# Reshaping a minibinder against a phage tail protein

The target is a phage tail protein, or possibly one domain of it.

Target sequence: MSETKINGALVAAYLASSLYPAARTAWEGKAFTPVTGQAWARLTDMPTGREPAAFGGVNPVERTGYLQIDIYHPNNTGAGPILADADKALNFYAPGLGLEYQGQRVHIRKSERSKITPETVWTGLSIHVYYTAWIFPGV

The starting binder has 68 residues: GRRRRFDSFADLLEAIRRRPRLPSLRFVAPNIILTVTAGGEETTVRIDRVDPESGSLEIEEEAYERIL

Modelled complex:
């Protein structure tokens, strides 16, 4: 099914990016406890739309969304280290990057970051990785 | 054959992107298949030595030269 394969492509690409290892990544639907003093990330797959190419029940659909990568660094480490990690993510997820998993293609349209946000224990920022995928009926 | 090492896929993709290139990654565990499109031509390379801890990878030198 297409949603499972789209998510699979996004997860596989994140691991290939080597931003953080799986052990320092908070996956959707899985408990996670960050280690004090170690940078970590949370991934959230954000579907945004499904646009049919034409009317009628058998047309391909353009499915849009973004992967949100919330990066967290320990407080009091300055902006440099977290911005360096943001650079790594933004450089990997450059516009035009193609992904494919189990026959499902996903295309990266653009990536951008939020401002740096201080929290009680962690300093965070978000990377938004905008993607699209075509979903074909009967496949 | 000689192999070229990169610290990550991000470094490999950055090197490829110094010229107009459209990379694509196909994930077929344990391999990643890299396809590079330039000027309507596609070149495909299998990446089969990715260190899961560090993210470093190796590619055959001749294959790297074909995708540049």
């Amino acid at each position: 099914m297409s949603e499972t394969k789209i998510n699979g492509a996004l997860v596989a690409a994140y691991l290939a990016s080597s931003l953080y290892p799986a052990a320092r990544t908070a996956w959707e639907g899985k408990a996670f406890t960050p280690v004090t003093g170690q940078a970590w990330a949370r991934l959230t797959d954000m579907p945004t739309g499904r646009e049919p190419a034409a009317f009628g029940g058998v047309n391909p659909v353009e499915r849009t969304g973004y992967l949100q990568i919330d990066i967290y660094h320990p407080n009091n480490t300055g902006a440099g280290p977290i911005l360096a990690d943001a650079d790594k993510a933004l450089n990997f997820y450059a516009p035009g990057l193609g992904l494919e998993y189990q026959g499902q293609r996903v295309h990266i349209r653009k990536s951008e970051r939020s401002k740096i946000t201080p929290e009680t224990v962690w300093t965070g920022l978000s990377i938004h990785v905008y993607y699209t995928a075509w979903i074909f009926p009967g496949v | 054959g000689r192999r070229r090492r990169f610290d990550s896929f991000a470094d490999l993709l950055e090197a490829i992107r110094r010229r107009p290139r459209l990379p694509s990654l196909r994930f077929v565990a344990p391999n990643i298949i890299l396809t590079v499109t330039a000027g309507g031509e596609e070149t495909t390379v299998r990446i089969d030595r990715v260190d899961p801890e560090s993210g470093s990878l190796e590619i055959e030198e001749e294959a790297y030269e074909r995708i540049l």

The target site combines helical residues, including Ala12, Ala13, Ala16 and Phe92, with a strand running from Gly96 to Tyr101. The binder sets its first helix against Phe92 and pairs its second strand with the target's strand. All structures and binding effects here are inferred by computation, not observed.

Each variant alters the running best, initially the starting design. Residues belong to the binder unless identified as the target's.

## Serine 24 to threonine, leucine 25 to tyrosine

In the second strand, Ser24 rests on target Gly98, while Leu25 contacts target Phe92 and makes backbone hydrogen bonds to target Gly98 and Glu100. Do these changes compromise predicted binding?

Yes, severely. No reliable complex emerges, and both are dropped. Tyrosine may be too bulky beside target Phe92, though threonine could contribute.

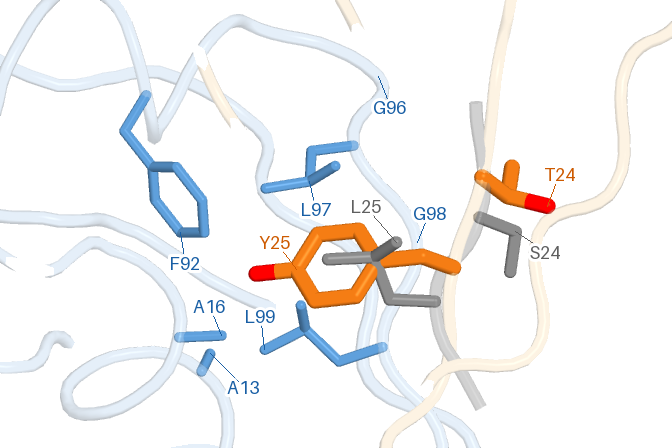
Serine 24 to threonine and leucine 25 to tyrosine near target Phe92 and Gly98, with old side chains gray, new ones orange and target residues blue. The close-ups each come from a single predicted structure, whose polar contacts are dashed; the text follows the consensus of the predictions, so the two can differ.

## Glutamate 41 to arginine, valine 50 to phenylalanine

Neither Glu41, in the fourth strand, nor Val50, in a loop, touches the target consistently. What happens to predicted binding with these changes?

It improves, and this becomes the running best. Phe50 reaches target Ala16, as Phe27 now does, although Arg17 loses its hydrogen bond to target Phe92. The larger ring probably covers exposed nonpolar surface. Arg41 makes no lasting contact, but an indirect contribution remains possible.

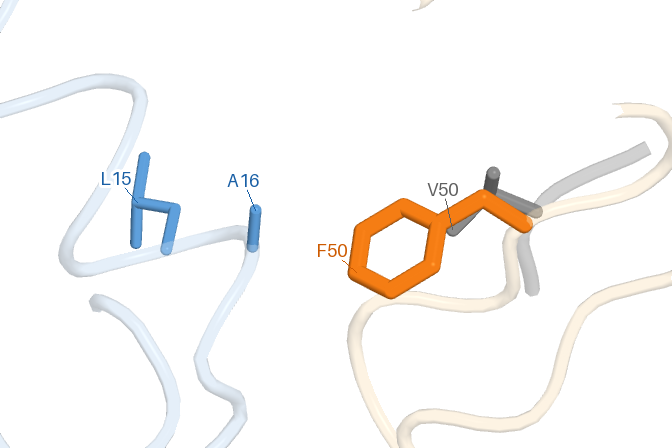
Valine 50 to phenylalanine near target Leu15 and Ala16.

## Arginine 26 to isoleucine, proline 52 to serine

Arg26 lies against target Glu100, and loop residue Pro52 grazes target Ser18. Is this variant predicted to retain, exceed or fall short of the running best's binding?

It falls far short, with no dependable placement. Isoleucine gives up a positive charge beside an acidic residue, and serine may loosen the loop. Either could matter.

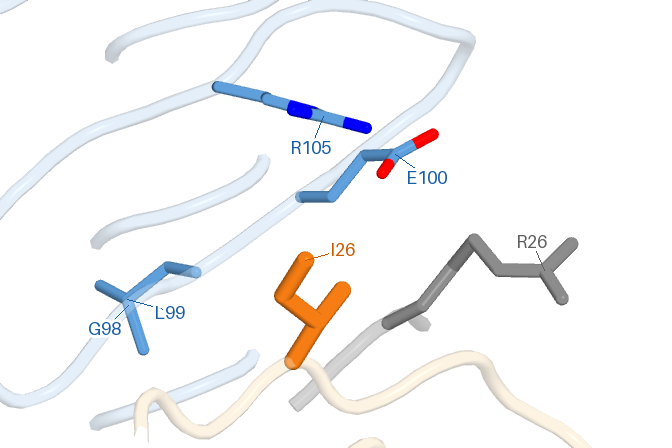
Arginine 26 to isoleucine, overlaid on the earlier pose, near target Glu100 and Arg105.

## Leucine 13 to lysine, proline 23 to lysine

Helix residue Leu13 sits against target Phe92, and Pro23 pairs its backbone with target Gly98. Do the lysines compromise predicted binding?

Yes. Lys23 keeps the backbone bond, but Lys13 only brushes target Asn91. Phe9 and Ala10 leave target Phe92, and Arg17 releases target Asn91. Leu22, Leu25 and Phe50 gain contacts, apparently too little to offset disturbing the helix's nonpolar face.

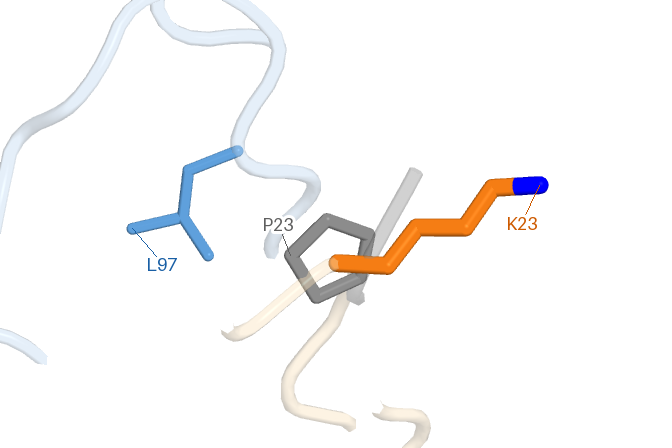
Proline 23 to lysine near target Leu97.

## Alanine 10 to leucine, leucine 25 to tyrosine

Ala10 and Leu25 both touch target Phe92, from helix and strand respectively. What happens to predicted binding when both grow?

It deteriorates sharply, leaving the binder's position uncertain. Crowding around the target's ring is plausible. Tyr25 has now accompanied a large loss with different partners, making it the stronger suspect.

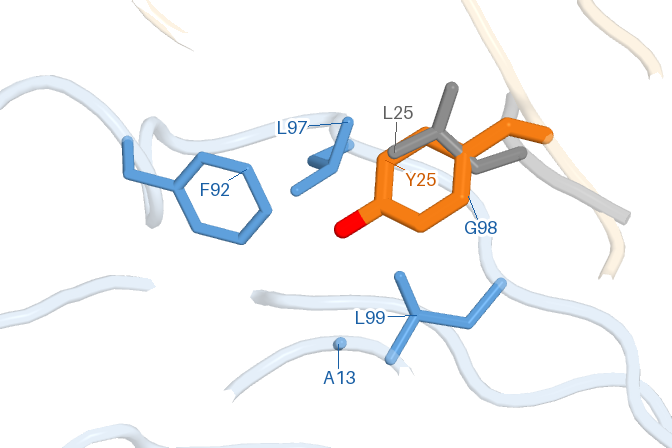
Leucine 25 to tyrosine near target Phe92 and Leu99.

## Phenylalanine 27 to arginine, phenylalanine 50 to leucine

Phe27 covers target Ala12, Ala13, Ala16 and Leu99, and its backbone bonds to target Glu100. Phe50 also meets target Ala16. Is the running best's predicted binding retained, exceeded or missed?

It is missed by far, and no trustworthy complex forms. Arginine's charge probably suits this hydrophobic patch poorly, while leucine offers less surface than the ring it replaces.

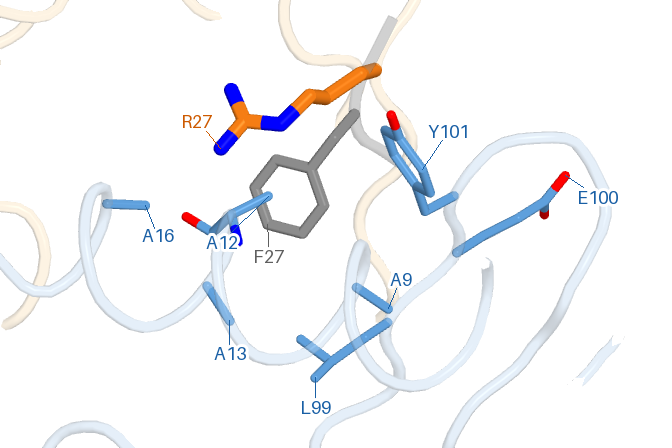
Phenylalanine 27 to arginine, overlaid on the earlier pose, near target Ala12, Ala13, Ala16 and Leu99.

## Alanine 10 to asparagine, glutamate 14 to alanine

In the first helix, Ala10 touches target Phe92, while Glu14 has no regular partner on the target. Do these changes compromise predicted binding?

No, they improve it, and both enter the running best. Asn10 stays against target Phe92 and hydrogen bonds to the backbone of target Lys88 and Phe92. Arg17 regains its bond to target Phe92 but leaves target Ala94. Asparagine's amide likely satisfies exposed backbone groups. Ala14 stays clear of the target, though it might stabilize the helix.

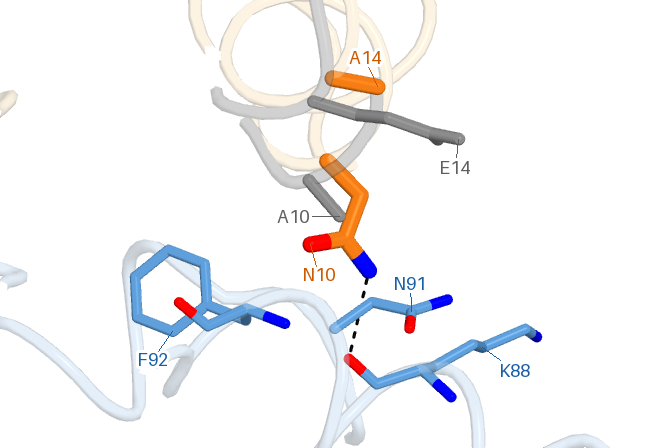
Alanine 10 to asparagine and glutamate 14 to alanine near target Lys88, Asn91 and Phe92.

## Leucine 13 to serine, serine 24 to threonine

Leu13 contacts target Phe92, and Ser24 now hydrogen bonds to the backbone of target Gly98. What happens to predicted binding with these changes?

It deteriorates. Ser13 makes no stable contact, and Thr24 touches target Gly98 without the hydrogen bond. Leu25 gains target Leu97, but Phe9 leaves target Ala16 and Arg17 loses its bonds. Serine may be too small and polar to seat the helix.

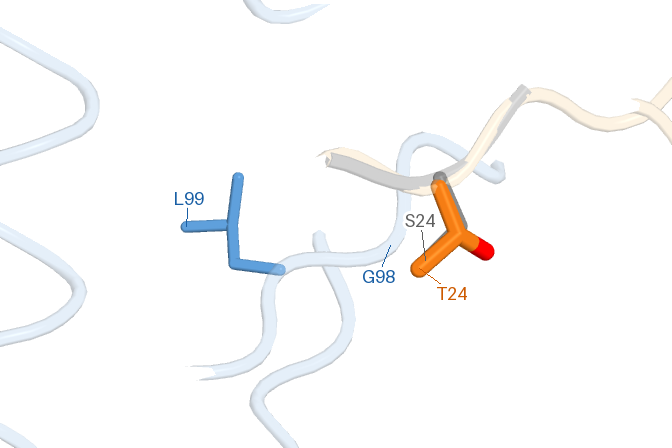
Serine 24 to threonine near target Gly98 and Leu99.

## Phenylalanine 9 to tyrosine, leucine 25 to glutamate

Helix residue Phe9 spans target Ala16 and Phe92, and Leu25 meets the same target ring. Is this variant expected to match, exceed or fall short of the running best's binding?

It falls far short and cannot be placed reliably. Burying a hydroxyl or a carboxylate among nonpolar groups is costly, which may explain the loss.

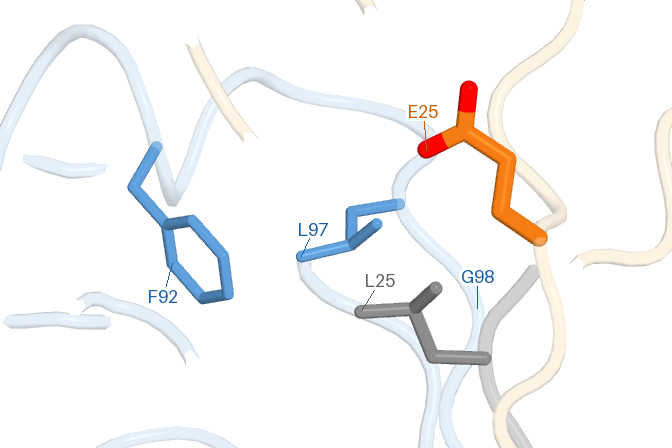
Leucine 25 to glutamate, overlaid on the earlier pose, near target Phe92 and Leu97.

## Asparagine 10 to alanine, glycine 55 to glutamate

Asn10 bonds to the backbone of target Lys88 and Phe92. Gly55, in the fifth strand, skims target Ser18. Do these changes compromise predicted binding?

Yes. Ala10 merely grazes target Ser17 and Phe92, and Glu55 finds no steady partner. Pro52 and Glu53 gain contacts, but Phe9 and Leu25 leave target Phe92 and Ser24 loses its bond. This supports a role for Asn10, though the second change prevents a clean test.

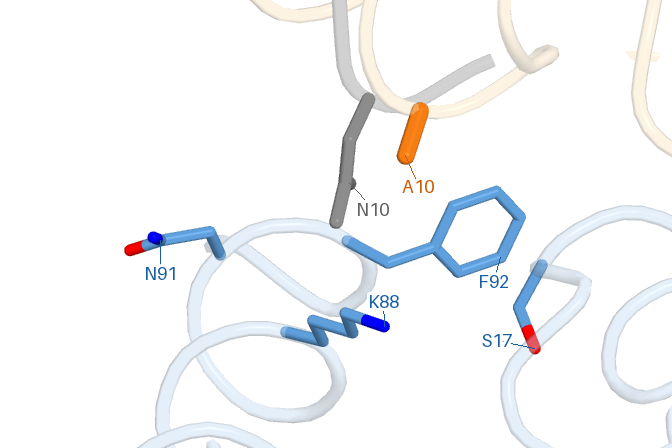
Asparagine 10 to alanine near target Ser17, Lys88, Asn91 and Phe92.

## Leucine 13 to phenylalanine, proline 23 to glycine

Leu13 leans on target Phe92, and Pro23 bonds to target Gly98 through its backbone. What happens to predicted binding here?

It drops steeply. Gly23 keeps the backbone bond, but Phe13 makes no sustained contact and Ser24 loses its hydrogen bond. The contacts hardly explain so large a fall; a poorly fitting ring or a floppier strand might.

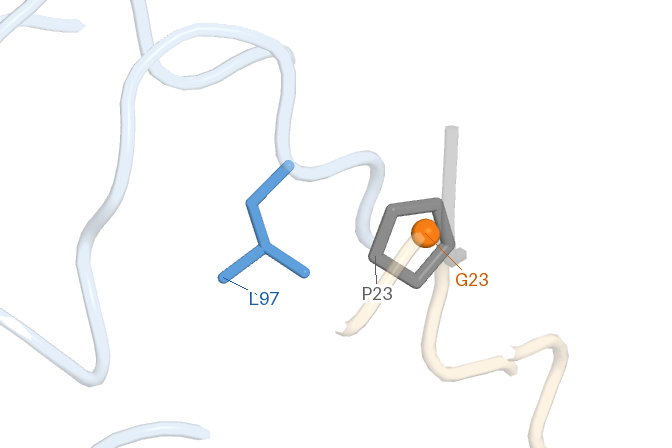
Proline 23 to glycine near target Leu97.

## Phenylalanine 9 to tyrosine, leucine 25 to arginine

Phe9 and Leu25 share target Phe92, with Phe9 also reaching target Ala16. Is the running best's predicted binding retained, exceeded or missed?

It is missed widely, with no convincing bound arrangement. A positive charge at 25 fares no better than a negative one, suggesting a need for nonpolar character, although Tyr9 accompanies both.

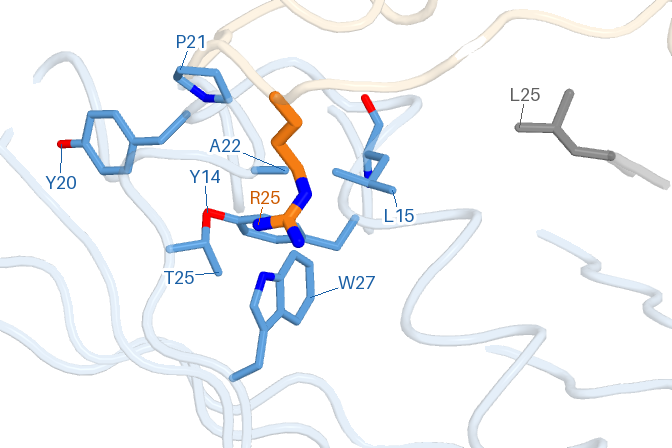
Leucine 25 to arginine, overlaid on the earlier pose, with target Leu15, Tyr20, Pro21 and Trp27.

## Phenylalanine 9 to glutamate, glutamate 53 to asparagine

Phe9 lies on target Ala16 and Phe92, while loop residue Glu53 lightly touches target Pro21. Do these changes compromise predicted binding?

Yes, heavily, and the binding mode is unresolved. Replacing a central hydrophobic ring with a charge seems a likelier cause than the peripheral loop change.

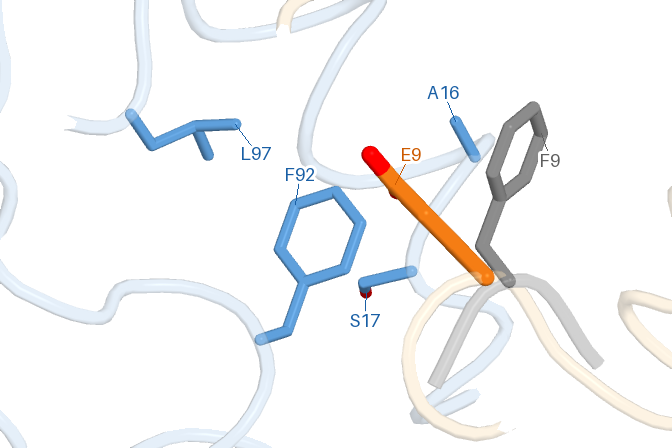
Phenylalanine 9 to glutamate, overlaid on the earlier pose, near target Ala16 and Phe92.

## Leucine 13 to glycine, arginine 26 to tryptophan

Leu13 meets target Phe92, and Arg26 runs alongside target Glu100. What happens to predicted binding with these changes?

It deteriorates greatly, and no credible complex results. Glycine removes the side chain and may weaken the helix, while tryptophan, like isoleucine earlier, cannot complement the target's negative charge.

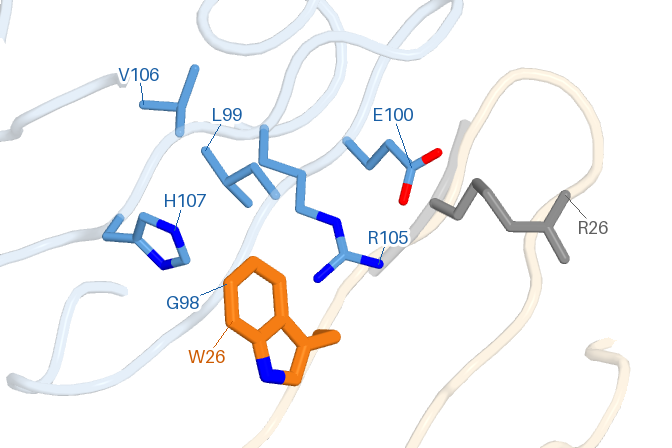
Arginine 26 to tryptophan, overlaid on the earlier pose, near target Glu100, Arg105 and His107.

## Leucine 25 to tyrosine, phenylalanine 27 to tyrosine

Leu25 faces target Phe92, and Phe27 covers the target's alanine patch and Leu99. Are the tyrosines expected to maintain, exceed or fall short of the running best's binding?

They fall far short, without a settled position. Both put hydroxyls toward nonpolar surface, but Tyr25 accompanies large losses elsewhere, so Tyr27's own effect is unclear.

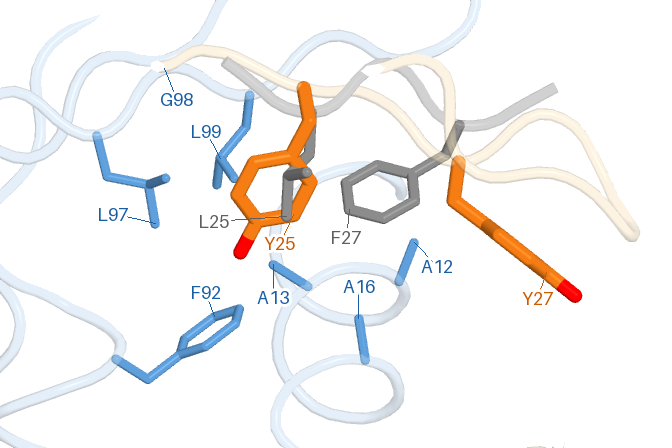
Leucine 25 and phenylalanine 27 to tyrosine, overlaid on the earlier pose, near target Ala13, Phe92 and Leu99.

## Leucine 25 to arginine, phenylalanine 50 to asparagine

Leu25 touches target Phe92, and Phe50 touches target Ala16. Do these changes compromise predicted binding?

Yes, drastically, leaving no dependable structure for the complex. Both swap hydrophobic side chains for ones that prefer water. This time Arg25 accompanies a large loss without Tyr9.

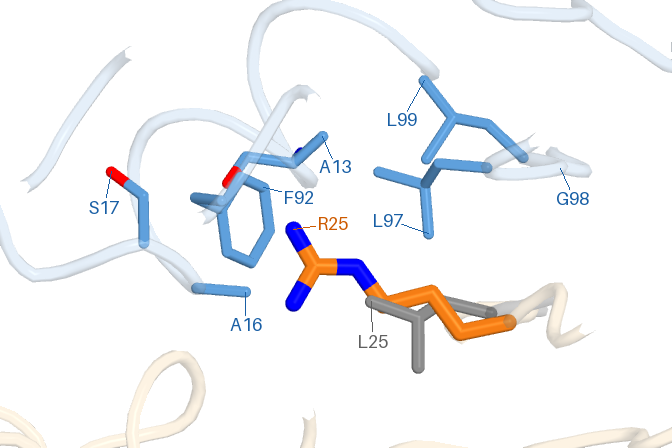
Leucine 25 to arginine, overlaid on the earlier pose, near target Ala16, Phe92 and Leu97.

## Arginine 17 to histidine, phenylalanine 50 to arginine

Helix residue Arg17 hydrogen bonds to the backbone of target Asn91 and Phe92, and Phe50 covers target Ala16. What happens to predicted binding?

It declines sharply. Neither new residue holds a contact. Leu25 gains target Leu97, but Ser24 loses its bond and Phe27 leaves target Ala16. Histidine probably lacks the reach, and arginine seems a poor cover for alanine.

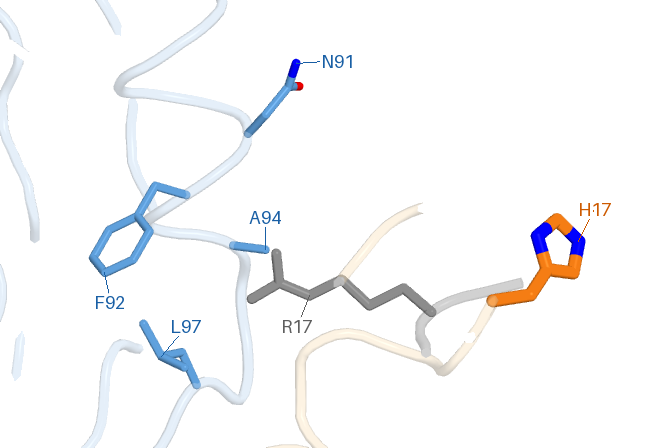
Arginine 17 to histidine near target Asn91, Phe92 and Ala94.

## What this target wants from a binder

The best design overall carries alanine 10 to asparagine, glutamate 14 to alanine, glutamate 41 to arginine and valine 50 to phenylalanine. It is predicted to bind far better than the start, with a confidently modelled interface.

Final sequence: GRRRRFDSFNDLLAAIRRRPRLPSLRFVAPNIILTVTAGGRETTVRIDRFDPESGSLEIEEEAYERIL

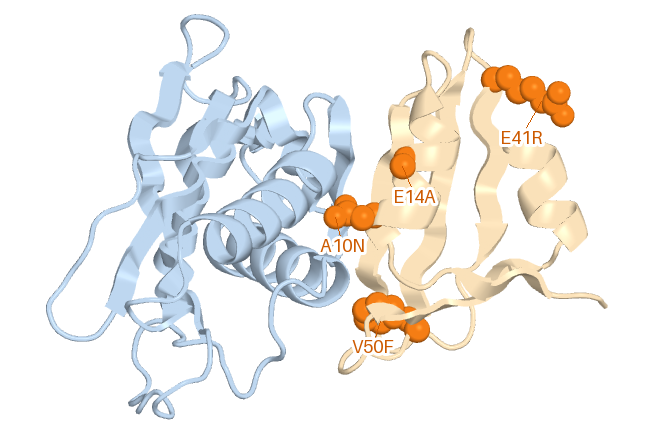
The final complex, with the target pale blue, the binder pale orange and side chains differing from the start as orange spheres.

Because changes came in pairs, individual preferences remain inferences. The predictions favor a hydrophobic center: Phe9, Leu13 and Leu25 around target Phe92, Phe27 over the target's alanines and Leu99, and Phe50 on target Ala16. They also favor pairing binder residues 23 to 27 with the target's strand at Gly98 and Glu100.

At the edges, they favor polar side chains of suitable reach: Asn10 and Arg17 for the target backbone at Lys88, Asn91 and Phe92, Ser24 for target Gly98, and a positive Arg26 beside target Glu100. They disfavor charges or hydroxyls in the hydrophobic center, resizing Leu13 or Leu25, and giving up those edge interactions.